# A helical minibinder for phosphoribosyl-AMP cyclohydrolase

The binder covers a patch of phosphoribosyl-AMP cyclohydrolase made up of one face of a helix, neighboring strands and adjoining loops. The surface mixes hydrophobic and aromatic side chains with charged groups and exposed backbone. All structures and effects on binding described here are computed, not measured.

Target sequence: MEKLQLDELDFSKHNGLIPVVALSSETGEVLMQAYANLEALKLTQSSGYAHYWSRSRGKLWKKGETSGNLQKIEKILVDCDADALVYQVLQKGPVCHTGEGSCFYRELVKDLT

Starting binder: MSRRERIEMMIDYNIYRVYLVFQEIDRLEEQIRRGEGGSVEELRRRIRELERELEYLYDIINYLIRLRNQ

Structure prediction before any mutation:
């Protein structure tokens, strides 16, 4: 598989941010979606744990730091345009603040009639 | 060196410090798993101290990022 360096990522489409989907390495389940800036990615690489950038709070955060529900990085995948990422993670405990194993636990109806 | 470049260097330095703290936490957790290194309670106390240091380092990094973006 082709390897990319951090400076090959395209941060331009979201004002210095890149969208990230976290995926369970154990189940293949989509866990959550968030954003990372360059500093969050540097911390993710160096620590081995998922870090994100909170757009609403304007700050860097480590997923699970307070709750202990950390996301240990197994692999970071880059899309073909280098403008989106997948964190493949070993998830400790619930992902969502609601206590769910994934933030994607609700379904949009297919037919609004 | 510009103001922005000096701030970015400080950010990078503190990210490196975070890396070092995570390496030490991983080492101590492995000692607990292997039953090595003496008292588990003392090892866990040391880990809690390192976790508090991480909180401090994250605050510094977040402050520096805000400062760079002004």
């Amino acid at each position: 598989m082709e390897k990319l360096q951090l400076d090959e990522l395209d941060f331009s489409k979201h004002n210095g941010l890149i969208p990230v989907v976290a995926l369970s390495s154990e189940t293949g389940e989509v866990l959550m979606q968030a954003y990372a800036n360059l500093e969050a990615l540097k911390l993710t690489q160096s620590s081995g744990y998922a870090h994100y950038w909170s757009r609403s709070r304007g700050k860097l955060w480590k997923k699970g730091e307070t709750s202990g529900n950390l996301q240990k990085i197994e692999k970071i995948l880059v899309d073909c345009d280098a403008d989106a990422l997948v964190y493949q993670v070993l998830q400790k405990g619930p992902v969502c603040h609601t206590g769910e194993g994934s933030c994607f636990y609700r379904e949009l109806v297919k037919d609004l009639t | 060196m510009s103001r922005r470049e000096r701030i970015e260097m400080m950010i990078d330095y503190n990210i490196y410090r975070v890396y070092l703290v995570f390496q030490e936490i991983d080492r101590l957790e492995e000692q607990i798993r292997r039953g090595e290194g003496g008292s588990v309670e003392e090892l866990r106390r040391r880990i809690r101290e390192l976790e508090r240091e991480l909180e401090y380092l994250y605050d510094i990094i977040n402050y520096l990022i805000r400062l760079r973006n002004q």

The 70-residue binder meets the target with two helices. Each mutant carries replacements in the binder and is compared with the baseline, the best design up to that point.

## 1. F22D, Y58W

Predicted binding is reduced, and the mutant cannot be placed reliably on the target. In the baseline, Phe22 on helix 1 lies against the target's Ser47, Tyr49 and Lys62, while Tyr58 on helix 2 hydrogen-bonds to the target's His51. Aspartate puts a charge where a ring sat, and tryptophan lacks tyrosine's hydroxyl, so either could be responsible.

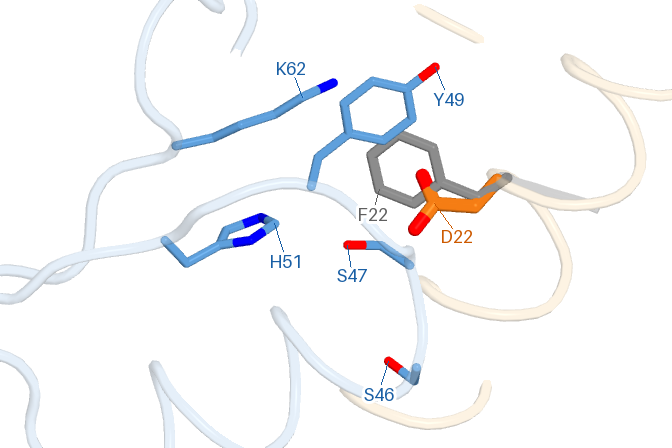
F22D overlaid on the earlier pose near the target's Ser47, Tyr49 and Lys62, with the old side chain gray, the new one orange and target residues blue. Throughout, dashed lines are the polar contacts of just the one model drawn; the text goes by what most predictions agree on, which may be fewer bonds.

## 2. N62D

This replacement is expected to reduce affinity. Asn62 on helix 2 hydrogen-bonds to the backbone of the target's Leu60, whereas the mutant has no dependable pose. Aspartate is similar in shape but cannot donate a hydrogen bond, which suggests that this strand edge needs a donor.

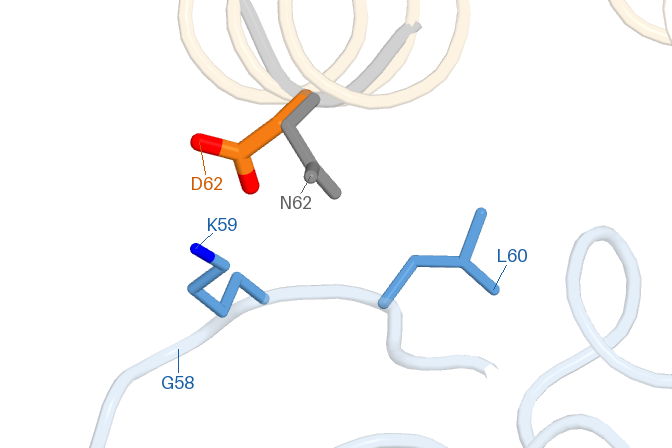
N62D overlaid on the earlier pose, beside the target's Gly58, Lys59 and Leu60.

## 3. N62Q

The mutant is predicted to bind much better and becomes the baseline. Gln62 keeps the contact with the target's Lys59 and the bond to its Leu60 backbone, and also bonds to its Gly58 backbone. The extra methylene probably lets the amide reach more of the strand in this setting.

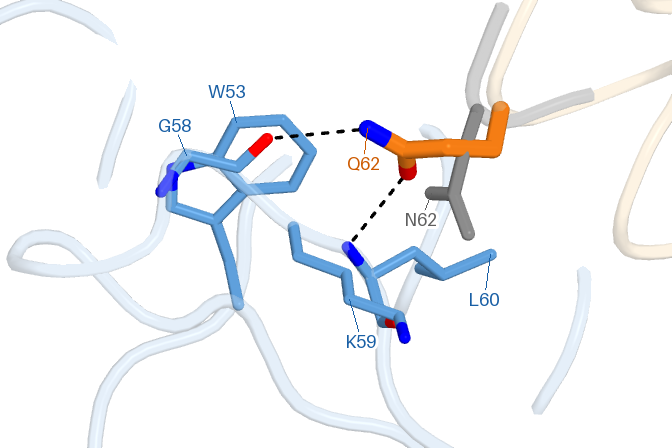
N62Q with the target's Trp53, Gly58, Lys59 and Leu60.

## 4. Y19K, I25F, I65V

Predicted binding is improved, and all three replacements are kept. On helix 1, Lys19 touches the target's Ser46 as tyrosine did, and Phe25 reaches the target's Leu70, where isoleucine had no lasting contact. On helix 2, the smaller Val65 stays against the target's Glu39 but loses its Trp53. The binder's Asp26 also gains a hydrogen bond to the target's Tyr49.

The added hydrophobic contact may help, though no replacement is tested alone. In this new baseline, the binder's Gln62 only grazes the target's Trp53.

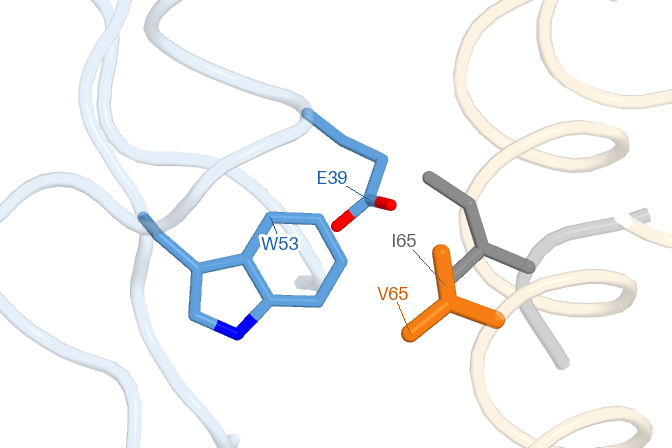
I65V with the target's Glu39 and Trp53.

## 5. D26W, Q62Y

The pair is computed to be strongly unfavorable, with no trustworthy pose. Tryptophan removes the carboxylate that bonds helix 1 to the target's Tyr49, and tyrosine brings a bulky ring to the strand edge. Lost hydrogen bonding and crowding are both plausible causes.

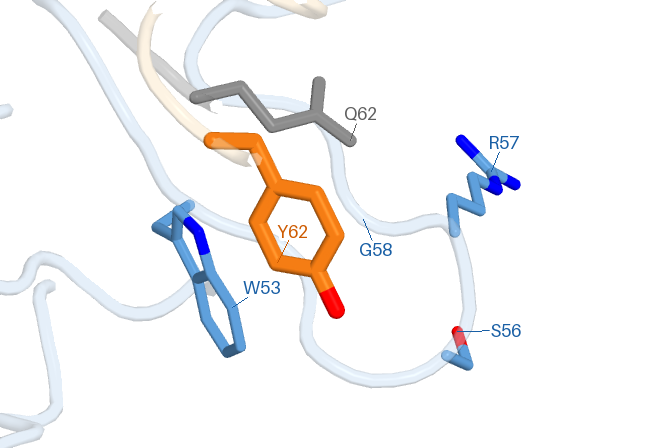
Q62Y with the target's Trp53, Ser56, Arg57 and Gly58.

## 6. F22M, Q62M

This mutant is predicted to bind much worse. Met22 still meets the target's Ser47 and Tyr49 but loses its His51, which Phe22 touches in the baseline. Met62 rests against the target's Trp53 but has no amide. A flexible chain may be a poor substitute for the ring at position 22.

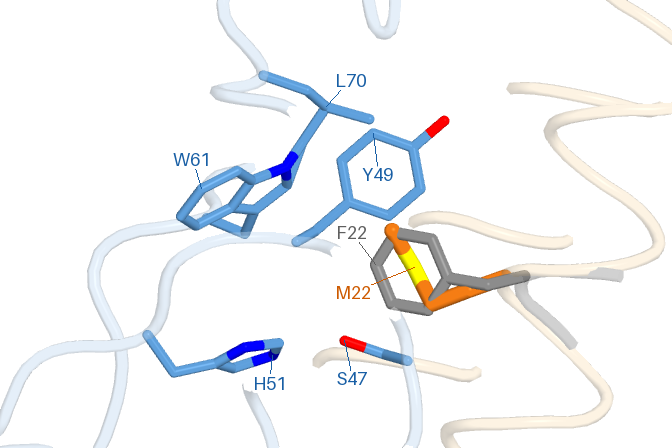
F22M with the target's Ser47, Tyr49 and His51.

## 7. F25I, Q62W

Predicted binding is sharply reduced. Returning to Ile25 gives up the contact with the target's Leu70, while Trp62 leans on the target's Trp53. The new aromatic contact apparently does not make up for what is lost.

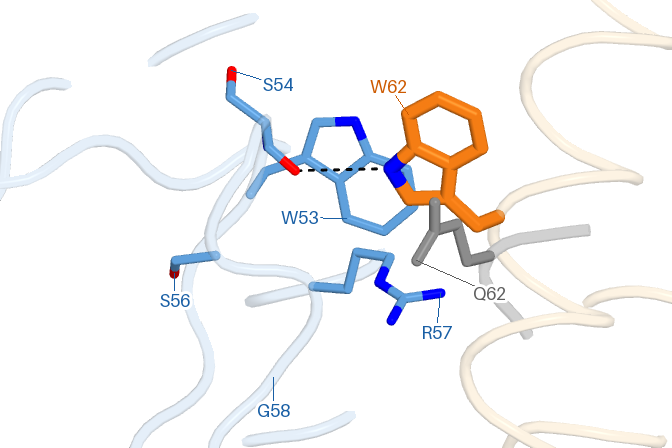
Q62W with the target's Trp53, Ser56, Arg57 and Gly58.

## 8. F22I, E29K, Q62S

Together these are expected to reduce affinity greatly, and the binder's placement becomes uncertain. Glu29 on helix 1 only brushes the target's Ser67, and Gln62 is also lightly engaged. That makes the loss of the well-packed Phe22 ring the likeliest cause, although it is not isolated.

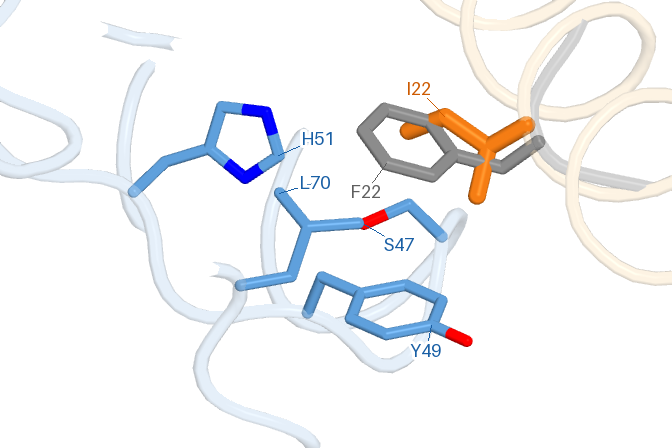
F22I overlaid on the earlier pose, near the target's Ser47, Tyr49 and His51.

## 9. F22Y, F25I

The combination is computed to be highly unfavorable. Tyr22 gains a hydrogen bond to the target's Lys62 but leaves its His51, and Ile25 again misses the target's Leu70. The bond from the binder's Asp26 to the target's Tyr49 also disappears. An added hydrogen bond seems unable to offset the disturbed packing.

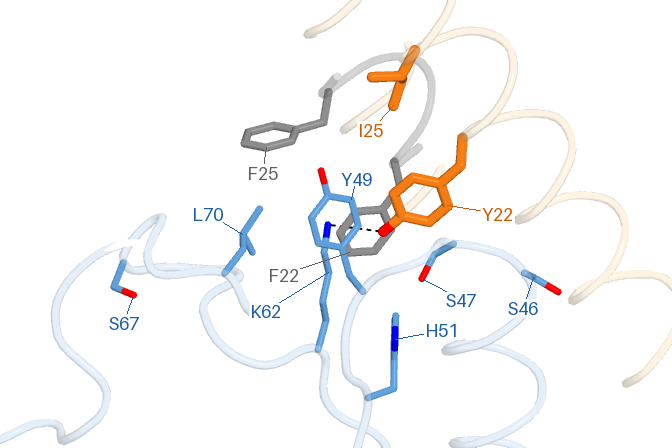
F22Y and F25I with the target's Tyr49, His51, Lys62 and Leu70.

## 10. I15K

Predicted binding is greatly reduced, and no reliable pose emerges. Ile15 on helix 1 nestles against the target's Lys42 and Leu43. Lysine would place a positive charge beside another, at a spot that appears to need a hydrophobic side chain.

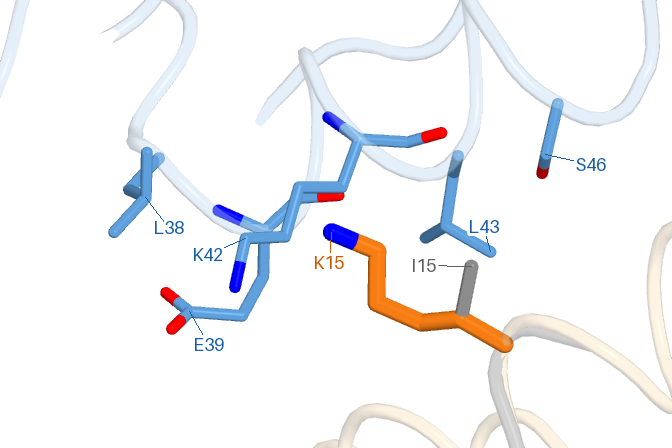
I15K overlaid on the earlier pose, by the target's Glu39, Lys42 and Leu43.

## 11. I11N, Y58M

The mutant is predicted to bind far worse, and its pose is in doubt. Ile11 on helix 1 hardly reaches the target's Glu39, whereas Tyr58 both contacts and hydrogen-bonds to the target's His51. Methionine has neither ring nor hydroxyl, making it the likelier cause.

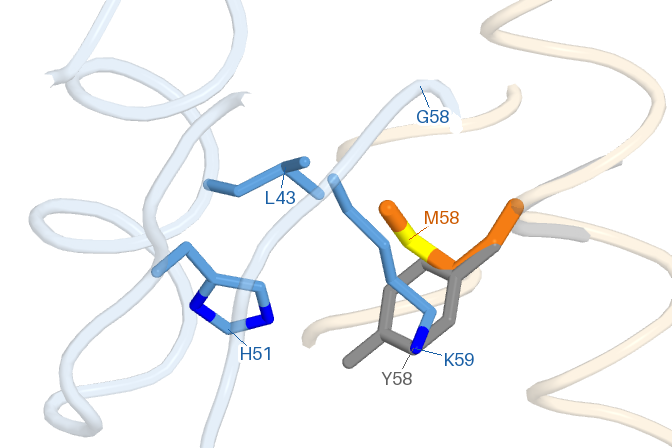
Y58M overlaid on the earlier pose, near the target's Leu43 and His51.

## 12. F22M, I47V

These replacements are expected to reduce affinity severely, and the complex cannot be modelled with confidence. Ile47 on helix 2 has no persistent target contact in the baseline, and valine is a conservative change. This again points to the Phe22 ring, though an indirect effect of Val47 remains possible.

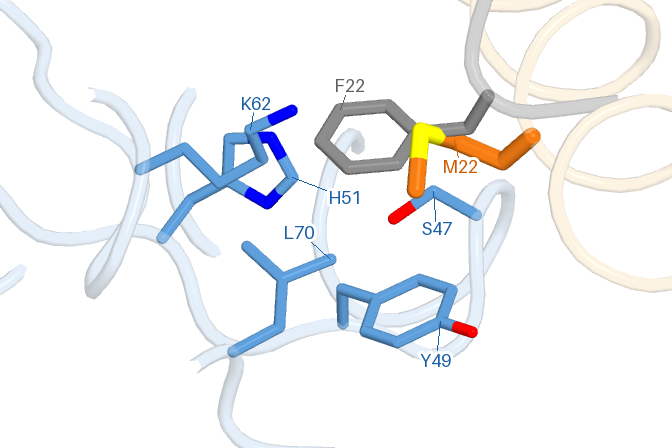
F22M with the target's Ser47, Tyr49, His51 and Lys62.

## 13. R68L

This replacement is computed to be very unfavorable and leaves no convincing pose. Arg68, near the end of helix 2, forms a salt bridge with the target's Glu39. Leucine cannot pair with a carboxylate, so the bridge probably anchors this end of the binder.

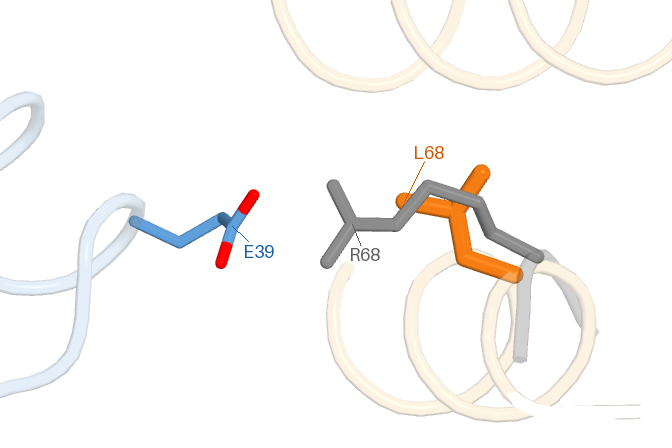
R68L overlaid on the earlier pose, beside the target's Glu39.

## 14. Y13R, Q62N

Predicted binding is improved, and both replacements enter the baseline. Neither tyrosine nor arginine at position 13 on helix 1 holds a target contact. Asn62 recovers the contact with the target's Lys59 and the backbone bond to its Leu60, which Gln62 had stopped making. The binder's Phe25 also gains the target's Tyr49 and Thr66.

Although this reverses mutant 3, the surrounding binder has changed, so the best amide length may depend on context. Arg13 could also contribute indirectly.

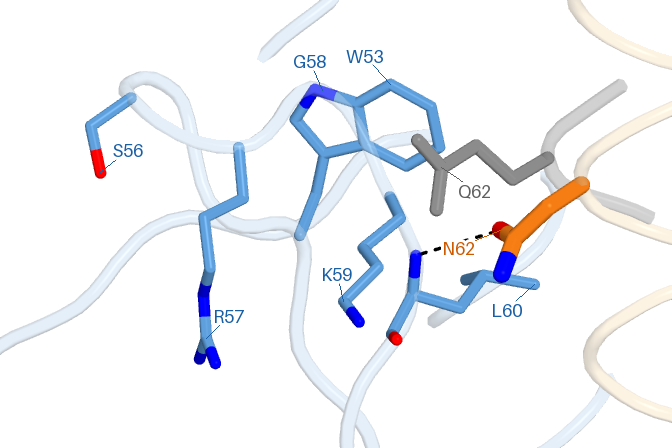
Q62N with the target's Trp53, Gly58, Lys59 and Leu60.

## 15. E51P

The mutant is predicted to bind much worse. Glu51 on helix 2 forms a salt bridge with the target's Lys62 and hydrogen-bonds to the backbone and side chain of its Thr66. Pro51 keeps none of these and may also distort the helix, which could explain why the binder's Phe25 loses Thr66 too.

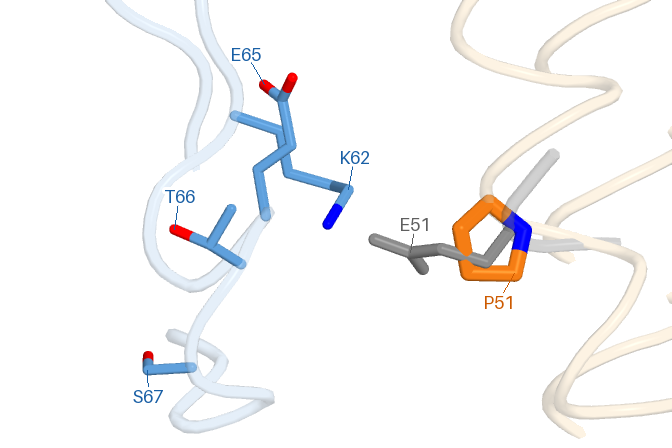
E51P with the target's Lys62, Glu65, Thr66 and Ser67.

## 16. Y56R, N69D

The pair is expected to enhance affinity and is carried forward. Both positions lie on helix 2 and have no stable target contact before or after. The binder's Ile47 even loses a contact with the target's Ser67, so the contacts do not explain the gain.

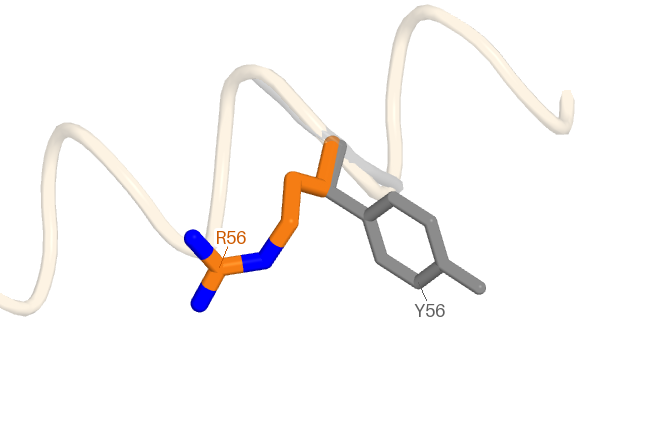
Y56R, with no target residue close enough to be drawn.

## What the target wants from a binder

Mutant 16 is the best design overall and is predicted to bind far better than the start, with a confidently modelled interface. It carries Y13R, Y19K, I25F, Y56R, I65V and N69D.

Final binder: MSRRERIEMMIDRNIYRVKLVFQEFDRLEEQIRRGEGGSVEELRRRIRELERELERLYDIINYLVRLRDQ

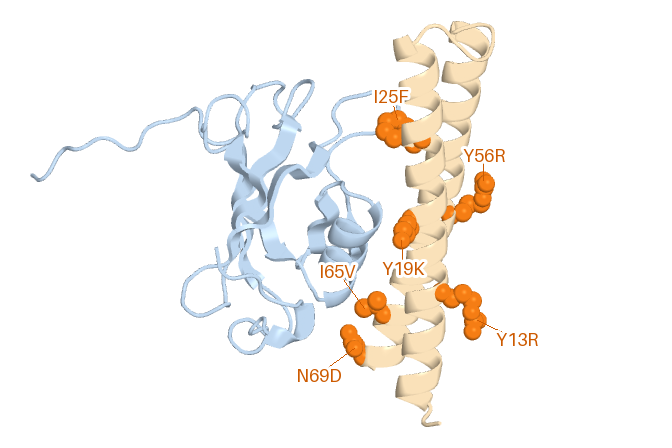
The final complex, with the target pale blue, the binder pale orange and side chains that differ from the start as orange spheres.

On helix 1, the predictions favor a hydrophobic residue at position 15 against the target's Leu43, and phenylalanines at 22 and 25 around the target's Tyr49, His51 and Leu70. On helix 2, they favor tyrosine at 58 for the target's His51 and a neutral amide at 62 for its Leu60 backbone. Support for positions 22, 25 and 58 comes only from combined replacements.

The favored charges are complementary, with the binder's Glu51 facing the target's Lys62 and the binder's Arg68 facing the target's Glu39. The predictions argue against putting charges at the hydrophobic contacts, aspartate or bulky side chains at position 62, proline at 51, or a nonpolar residue in place of Arg68.